Engineer: How does a nanobody grip a helical surface that mixes greasy side chains with acids, bases and amides, all of which give up water when buried? The target is a winged helix-turn-helix transcriptional regulator from Bacillota.

Target: MQEKFYKQAMLFKAMADANRLLILEYLMDGERCACKILEQLPISQPTLSHHMKILCDCDLVSARKDGKWMHYSINNATFIQLNELLEGYLQKRDTKDDCAI

Starting nanobody: EVQLQASGGGFVQPGGSLRLSCAASGYLSSDNIIGWFRQAPGKEREFVSAIAMNRRGSTYYADSVKGRFTISRDNSKNTVYLQMNSLRAEDTATYYCAPLTFDVSVNRPDDEDYWGQGTQVTVSS

Predicted complex (target, then binder):
């Protein structure tokens, strides 16, 4: 069983939530502390921590600790991989061998 | 499994240029995306640039280097290059190249085997 497909599926599962997509949208302006994210979202701190763990465990979001607050940012490397994956589905394969038919 | 080695760093004056090389040992499949990262002392490692190894060859740049840095590849040498122009003091860092794959997380700050030694770029007058 190919492990890359499991990792790809986990990335899509992590994005398949309206709050997590909204968090990602908010992070598009740059790094944000947990306190600023809580000001924008009508969710509790434990609920935010749950979402951030999901996003961080699959490397969609990077976290750093600064004092007592966590700071979060978009992980460009992971999104580049996602973009290349999606573009690959649009790409017609160039096969020059039609022997199978 | 690809092993990558960064080289080509050095000392340069502001406004100068350098070209970094990322040489691969073994096979670079079209599934690979090769990325450049940098880390200044006391700072987090940050993304710089990437190139997809498929036929499309899409390139990606961090906003801080867009327009000044150019990533390219030479398939005959199994090597990716980062041409760095108009260098500034804030570009001073150790530069690393690494594969961006779904099999390996790029957020492994202390994994010496993954990141390698890197190559030092110092921009000062």
């Amino acid at each position: 069983m190919q492990e890359k497909f499991y990792k790809q599926a986990m990335l899509f599962k992590a994005m398949a939530d309206a709050n997590r997509l909204l968090i990602l949208e908010y992070l598009m302006d740059g790094e944000r502390c947990a306190c600023k994210i809580l000001e924008q979202l009508p969710i509790s701190q434990p609920t935010l921590s749950h979402h951030m763990k999901i996003l961080c465990d699959c490397d969609l979001v990077s976290a750093r600790k600064d004092g007592k607050w966590m700071h979060y940012s978009i992980n460009n490397a992971t999104f580049i991989q996602l973009n290349e994956l999606l573009e690959g589905y649009l790409q017609k394969r160039d096969t020059k061998d039609d022997c199978a038919i | 499994e690809v092993q990558l080695q960064a080289s080509g760093g050095g000392f340069v004056q502001p406004g100068g240029s350098l070209r970094l090389s990322c040489a691969a040992s073994g096979y670079l499949s079209s599934d690979n995306i090769i990325g450049w990262f940098r880390q200044a002392p006391g700072k987090e490692r940050e993304f710089v640039s990437a190139i997809a190894m498929n036929r499309r060859g899409s390139t990606y740049y961090a906003d801080s280097v867009k327009g000044r840095f150019t990533i390219s590849r030479d398939n005959s040498k199994n090597t990716v290059y980062l041409q760095m122009n108009s260098l500034r003091a804030e570009d001073t860092a150790t530069y690393y190249c690494a594969p961006l794959t779904f099999d390996v997380s790029v957020n492994r700050p202390d994994d010496e085997d993954y990141w390698g030694q890197g190559t030092q770029v110092t921009v000062s007058s």

Analyst: Every structure here is computed, and every verdict on binding rests on a prediction for that interface, with nothing measured. Numbering runs sequentially along each chain, without an antibody scheme. Mutated residues are the binder's, and the partners they touch are the target's.

Engineer: CDR2's S58 grazes E84. Can I order S to R at position 58 without losing binding?

Analyst: Yes, predicted binding holds steady. R58 forms a salt bridge with E87, and the binder's E44 meets the target's R64, but neither brings a net gain. The starting design remains the running best.

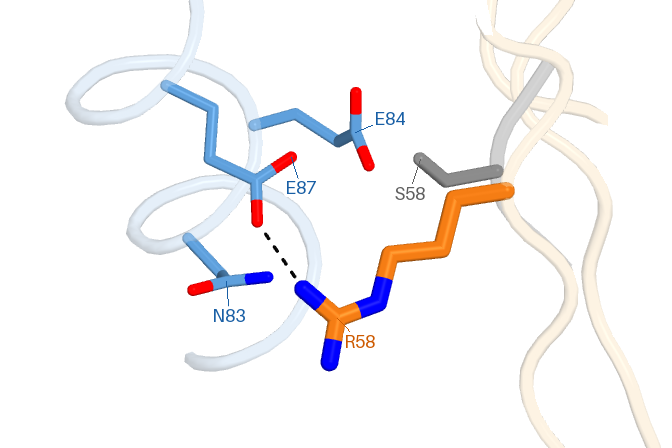
S to R at position 58 near the target's N83, E84 and E87, with the old side chain gray, the new orange and target residues blue. Here and below, any dashes link polar atoms that lie close in one sampled model; the text counts only contacts that most of the models share.

Engineer: In CDR3, F102 lies against K4, Q8, L11 and Q81, its backbone hydrogen-bonding to K7 and Q81, while D103 brushes K7. Does F to N at position 102, with D to E at position 103, at least equal the running best?

Analyst: It matches it in prediction, without replacing it. N102 hydrogen-bonds to Q81 and E103 pairs with K7, perhaps offsetting the lost ring.

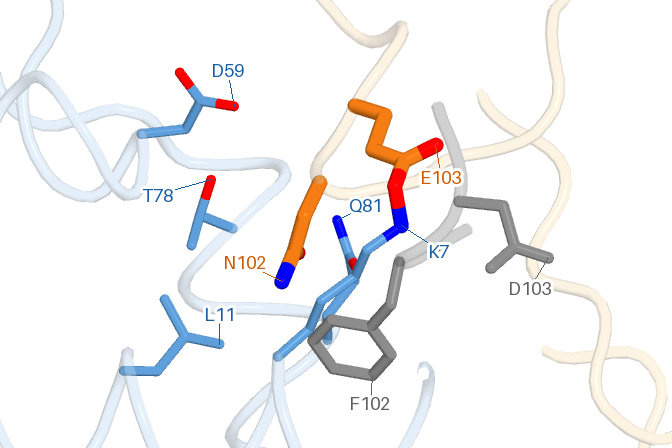
F to N at position 102 and D to E at position 103, near the target's K7, L11 and Q81.

Engineer: CDR1's D31 has a salt bridge with K4. Does D to E at position 31 gain or lose affinity?

Analyst: Neither, as modelled. The longer acid keeps the same bridge.

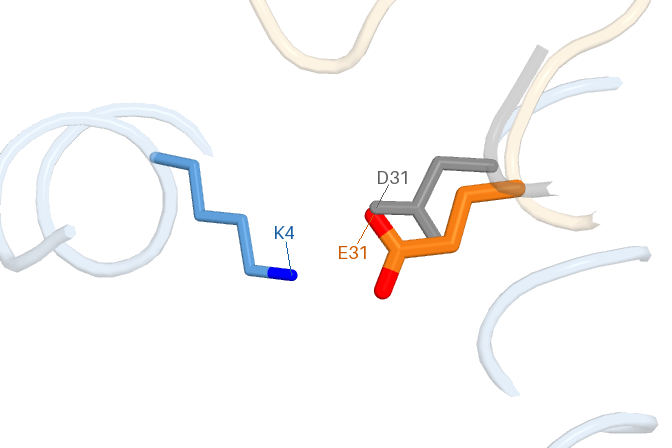
D to E at position 31 beside the target's K4.

Engineer: CDR2's R56 pairs with E84 and rests against E87. Which way does binding move with R to N at position 56, plus F to E at position 102, the ring beside L11?

Analyst: Far downward in prediction, with no reliable pose. Losing a positive charge beside acids and placing an acid near leucine could both hurt.

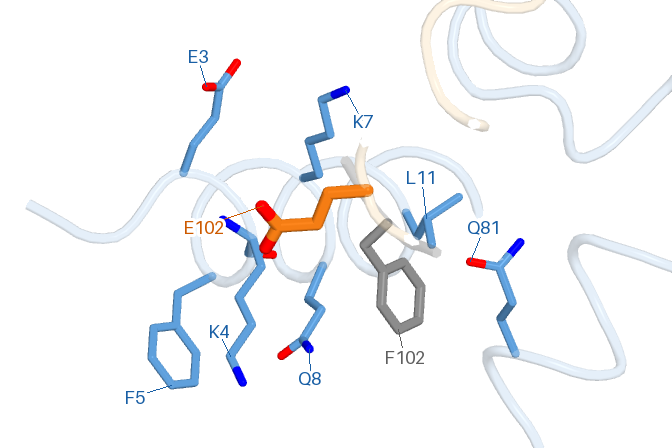
F to E at position 102, laid onto the earlier pose, near the target's K4, Q8, L11 and Q81.

Engineer: What is the expected effect of R to F at position 56 alone, replacing that partner of E84?

Analyst: Diminished binding is expected. F56 touches Q91 instead. A ring cannot replace the salt bridge, which suggests that the charge matters.

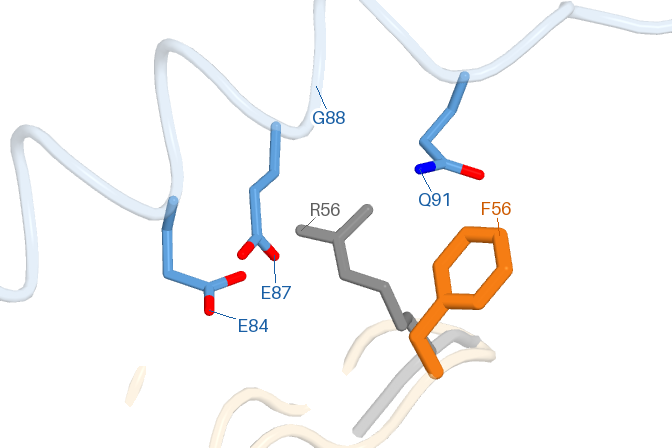
R to F at position 56 near the target's E84, E87 and Q91.

Engineer: CDR3's V106 skims N75. Can I safely order V to L at position 106 with R to G at position 56, E84's partner?

Analyst: No, predicted binding drops, and the pose is uncertain. The missing arginine is a plausible cause, though leucine's share is unknown.

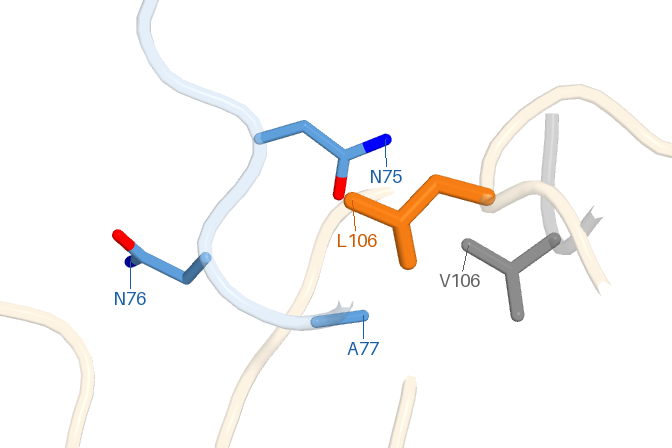
V to L at position 106 near the target's N75, N76 and A77.

Engineer: CDR2's N54 hydrogen-bonds to E84, and D31 pairs with K4. Does D to Y at position 31, with N to D at position 54, keep up with the running best?

Analyst: No, it is predicted to fall far short, with no trustworthy pose. The candidate removes a bridge and probably sets acid against acid at E84.

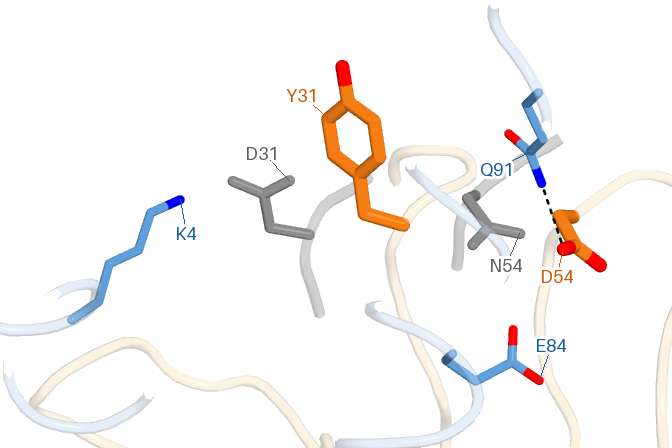
D to Y at position 31 and N to D at position 54, with the target's K4, E84 and Q91.

Engineer: CDR3's L100 sits against A77 and Q81. Does L to E at position 100, with D to N at position 31 opposite K4, gain or lose affinity?

Analyst: It loses heavily in prediction, and no pose is dependable. Burying a carboxylate against alanine may be costly, but the charge facing K4 disappears too.

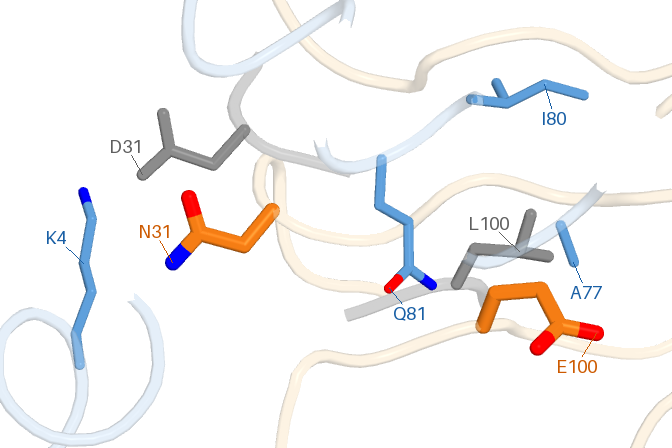
L to E at position 100 and D to N at position 31, with the target's K4, A77 and Q81.

Engineer: CDR1's I33 nestles against I80, Q81 and E84, and CDR3's N107 grazes D59. Where do I to T at position 33 and N to D at position 107 take binding?

Analyst: Downward, as computed. T33 only skims I80 and E84, and D107 finds no lasting partner. Thinner packing or repulsion from D59 could be responsible.

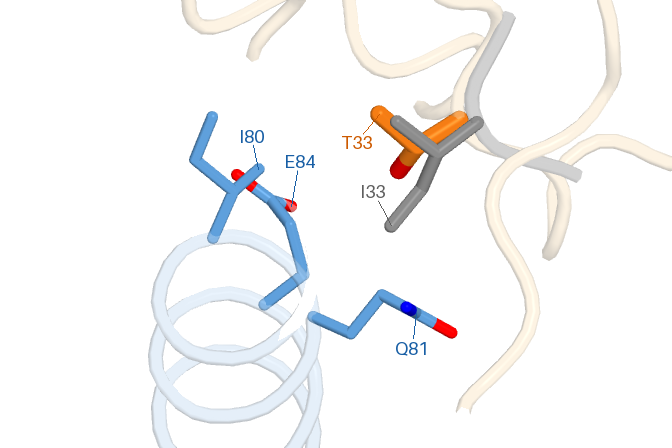
I to T at position 33 near the target's I80, Q81 and E84.

Engineer: What should I expect from D to T at position 31 and I to G at position 33, the residues facing K4 and I80?

Analyst: Greatly diminished binding is expected, with the pose left unresolved. Presumably CDR1 cannot spare both its charge and its hydrophobic contact.

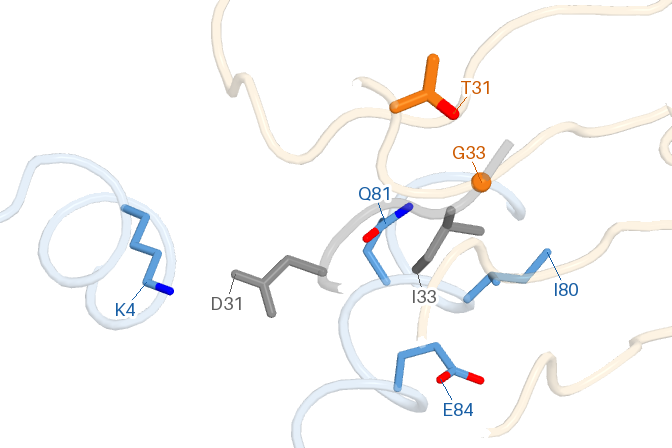
D to T at position 31 and I to G at position 33, with the target's K4, I80, Q81 and E84.

Engineer: CDR3's V104 brushes K7. Can I order V to I at position 104, with I to A at position 33 over I80, and keep binding?

Analyst: No, modelled binding drops. A33 just reaches Q81, and I104 grazes D59 and A77. The binder's F102 gains L82 but loses its backbone bond to Q81. Every candidate shrinking I33 has suffered, although each carries another mutation.

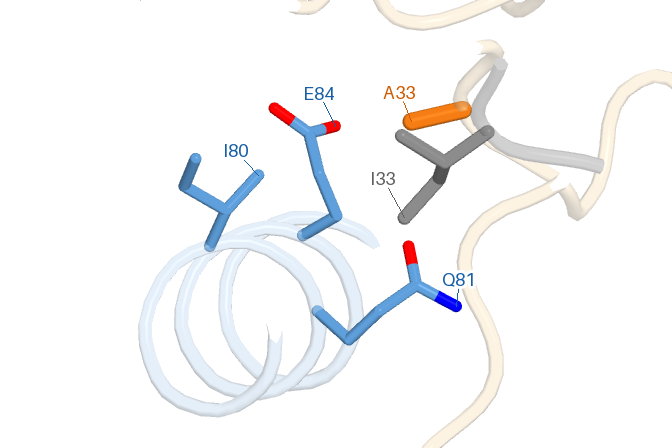
I to A at position 33 near the target's I80, Q81 and E84.

Engineer: D31 and R56 bridge to K4 and E84, respectively. Does D to N at position 31, with R to G at position 56, hold the running best's level?

Analyst: No, the prediction falls short. N31 has no stable contact and G56 merely brushes Q91, so the two lost bridges are the likely cost.

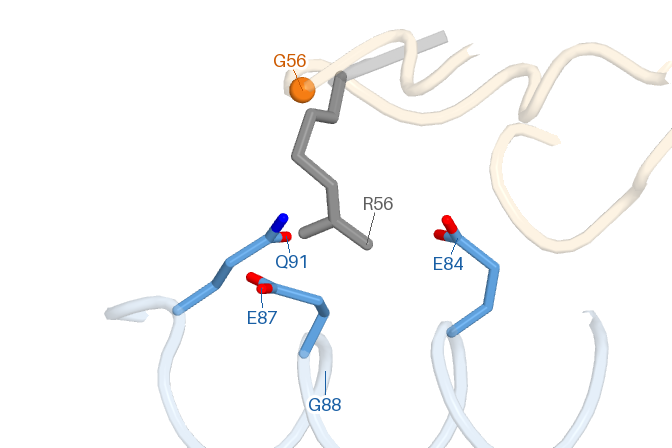
R to G at position 56 near the target's E84, E87 and Q91.

Engineer: CDR2's A52 lies against E84, and D103 skims K7. Do A to L at position 52 and D to Y at position 103 gain or lose affinity?

Analyst: They lose predicted affinity. Y103 reaches K7 and C58, and L52 still touches E84, but the binder's N54 loses its bond to that glutamate. Leucine may crowd it, though tyrosine could also be responsible.

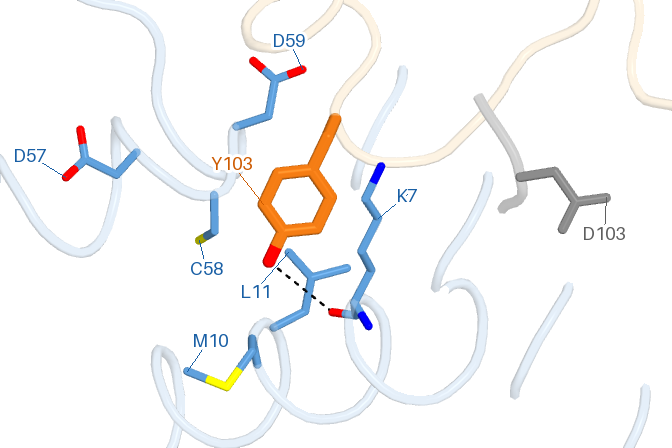
D to Y at position 103 near the target's K7, C58 and D59.

Engineer: S58 grazes E84, and F102 covers K4, Q8, L11 and Q81. Which way do S to G at position 58 and F to W at position 102 move binding?

Analyst: Predicted binding stays put. G58 still grazes E84, while W102 extends to L85 but lacks the backbone bonds, possibly an even trade.

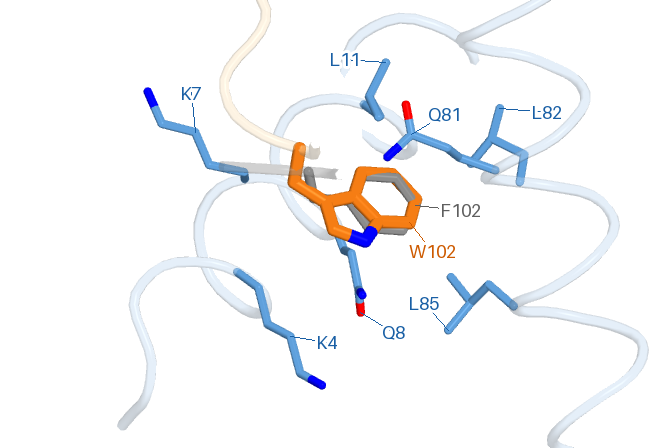
F to W at position 102 near the target's Q8, L11, Q81 and L85.

Engineer: What is the expected effect of D to L at position 103 alone, where aspartate brushes K7?

Analyst: Enhanced binding is expected, making this the running best. L103 settles against K7 and C58, the pose shifts, and the backbones of the binder's V104 and S105 hydrogen-bond to D59. Leucine probably suits lysine's hydrocarbon stem, and removing an acid may ease the approach to D59.

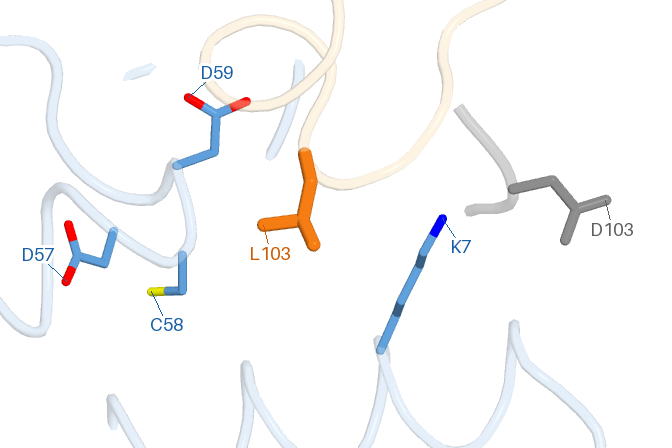
D to L at position 103 near the target's K7, C58 and D59.

Engineer: F102 now touches K7, Q8, L11 and Q81. Can I add F to W at position 102 without losing binding?

Analyst: Yes, binding should hold steady in prediction. W102 keeps the backbone bond to Q81 and adds L82, without evident benefit. The running best keeps phenylalanine.

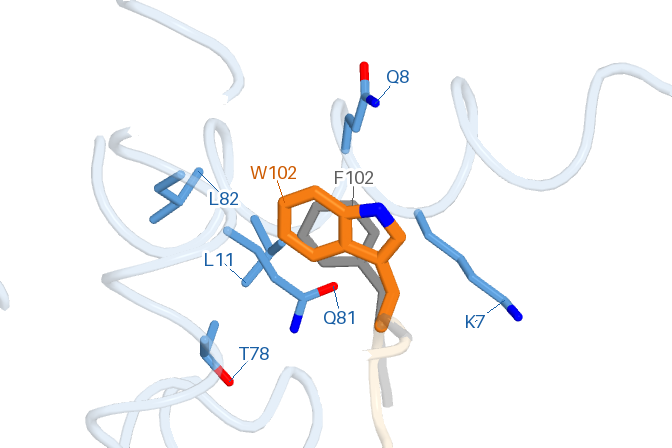
F to W at position 102 near the target's K7, L11, Q81 and L82.

Engineer: In this pose N107 skims K7. Does N to Y at position 107 measure up to the running best?

Analyst: It is predicted to match it, and is not carried forward. Y107 leans on K7, apparently too modest a contact to matter.

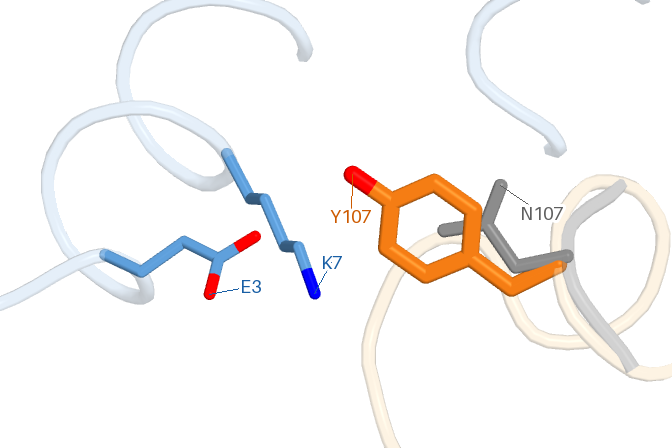
N to Y at position 107 near the target's E3 and K7.

Engineer: L100 touches A77, I80 and Q81, and F102 lies by L11 and Q81. Do L to Y at position 100 and F to W at position 102 gain or lose affinity?

Analyst: They gain predicted affinity, and both enter the running best. Y100 touches A77 and Q81 and hydrogen-bonds to A77's backbone, while W102 spans K4, Q8, L11, Q81 and L85. As the pose shifts, the binder's R56 and S58 gain hydrogen bonds to E84, its L103 trades C58 for E3, and its I33 and F37 leave E84 and A77, respectively. Tryptophan alone was neutral, so tyrosine probably drives the gain, perhaps with tryptophan's help.

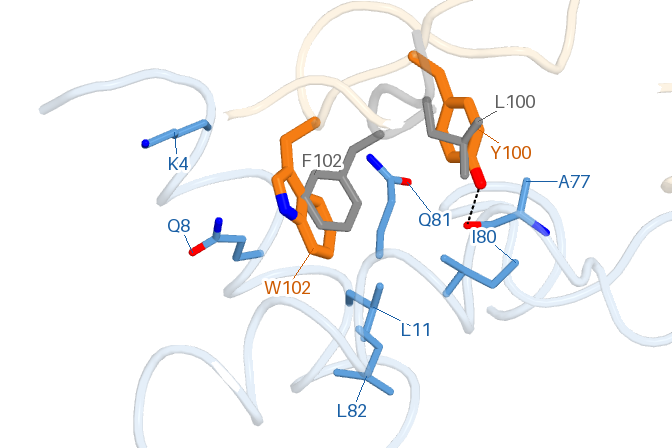
L to Y at position 100 and F to W at position 102, near the target's L11, A77 and Q81.

Engineer: S58 now hydrogen-bonds to E84, and N107 to D59. Where do S to N at position 58 and N to Y at position 107 move binding?

Analyst: Upward in prediction, so both are kept. N58 bonds to E84 and E87. Y107 lies against D59, N75 and A77, hydrogen-bonding to A77's backbone. The binder's R55 and R56 gain salt bridges with D94 and E87, respectively. Tyrosine's new surroundings may suit it better than K7 did, but neither mutation can claim the gain alone.

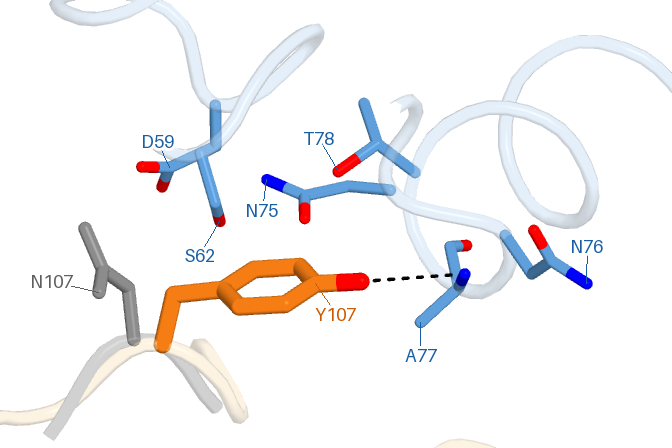
N to Y at position 107 near the target's D59, N75 and A77.

Engineer: Which design is best overall?

Analyst: That candidate, carrying N58, Y100, W102, L103 and Y107. Its modelled interface is confident, and its predicted binding is far better than the start's.

Final design: EVQLQASGGGFVQPGGSLRLSCAASGYLSSDNIIGWFRQAPGKEREFVSAIAMNRRGNTYYADSVKGRFTISRDNSKNTVYLQMNSLRAEDTATYYCAPYTWLVSVYRPDDEDYWGQGTQVTVSS

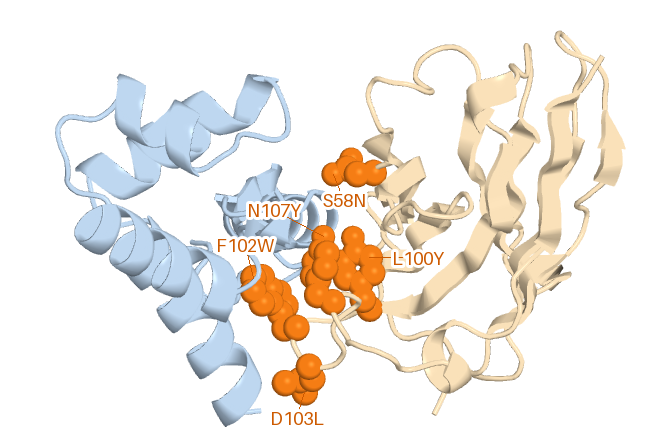
The final complex, with the target pale blue, the binder pale orange and side chains differing from the start as orange spheres.

Engineer: What does this target want from a binder?

Analyst: The predictions favor hydrogen-bond donors and positive charge around the target's E84 and E87, supplied by the binder's N54, R56, N58 and Y60, with a small A52 alongside and R55 reaching D94. The target's I80 is covered by the binder's I33, F47 and Y60.

In CDR3, they favor leucine at 103 against the target's N-terminal helix, and a combination of tyrosines at 100 and 107, both bonding to the backbone of the target's A77. A ring at 102 fits over the target's L11 and Q81, though that position tolerates some variety.

They argue against replacing R56 and, less directly because the mutations came in pairs, against shrinking I33, enlarging A52 or putting acids at 54, 100 or 102. Candidates losing the acid at 31 also fare worse, although it makes no clear contact in the final pose. Extra contacts alone do not guarantee better predicted binding.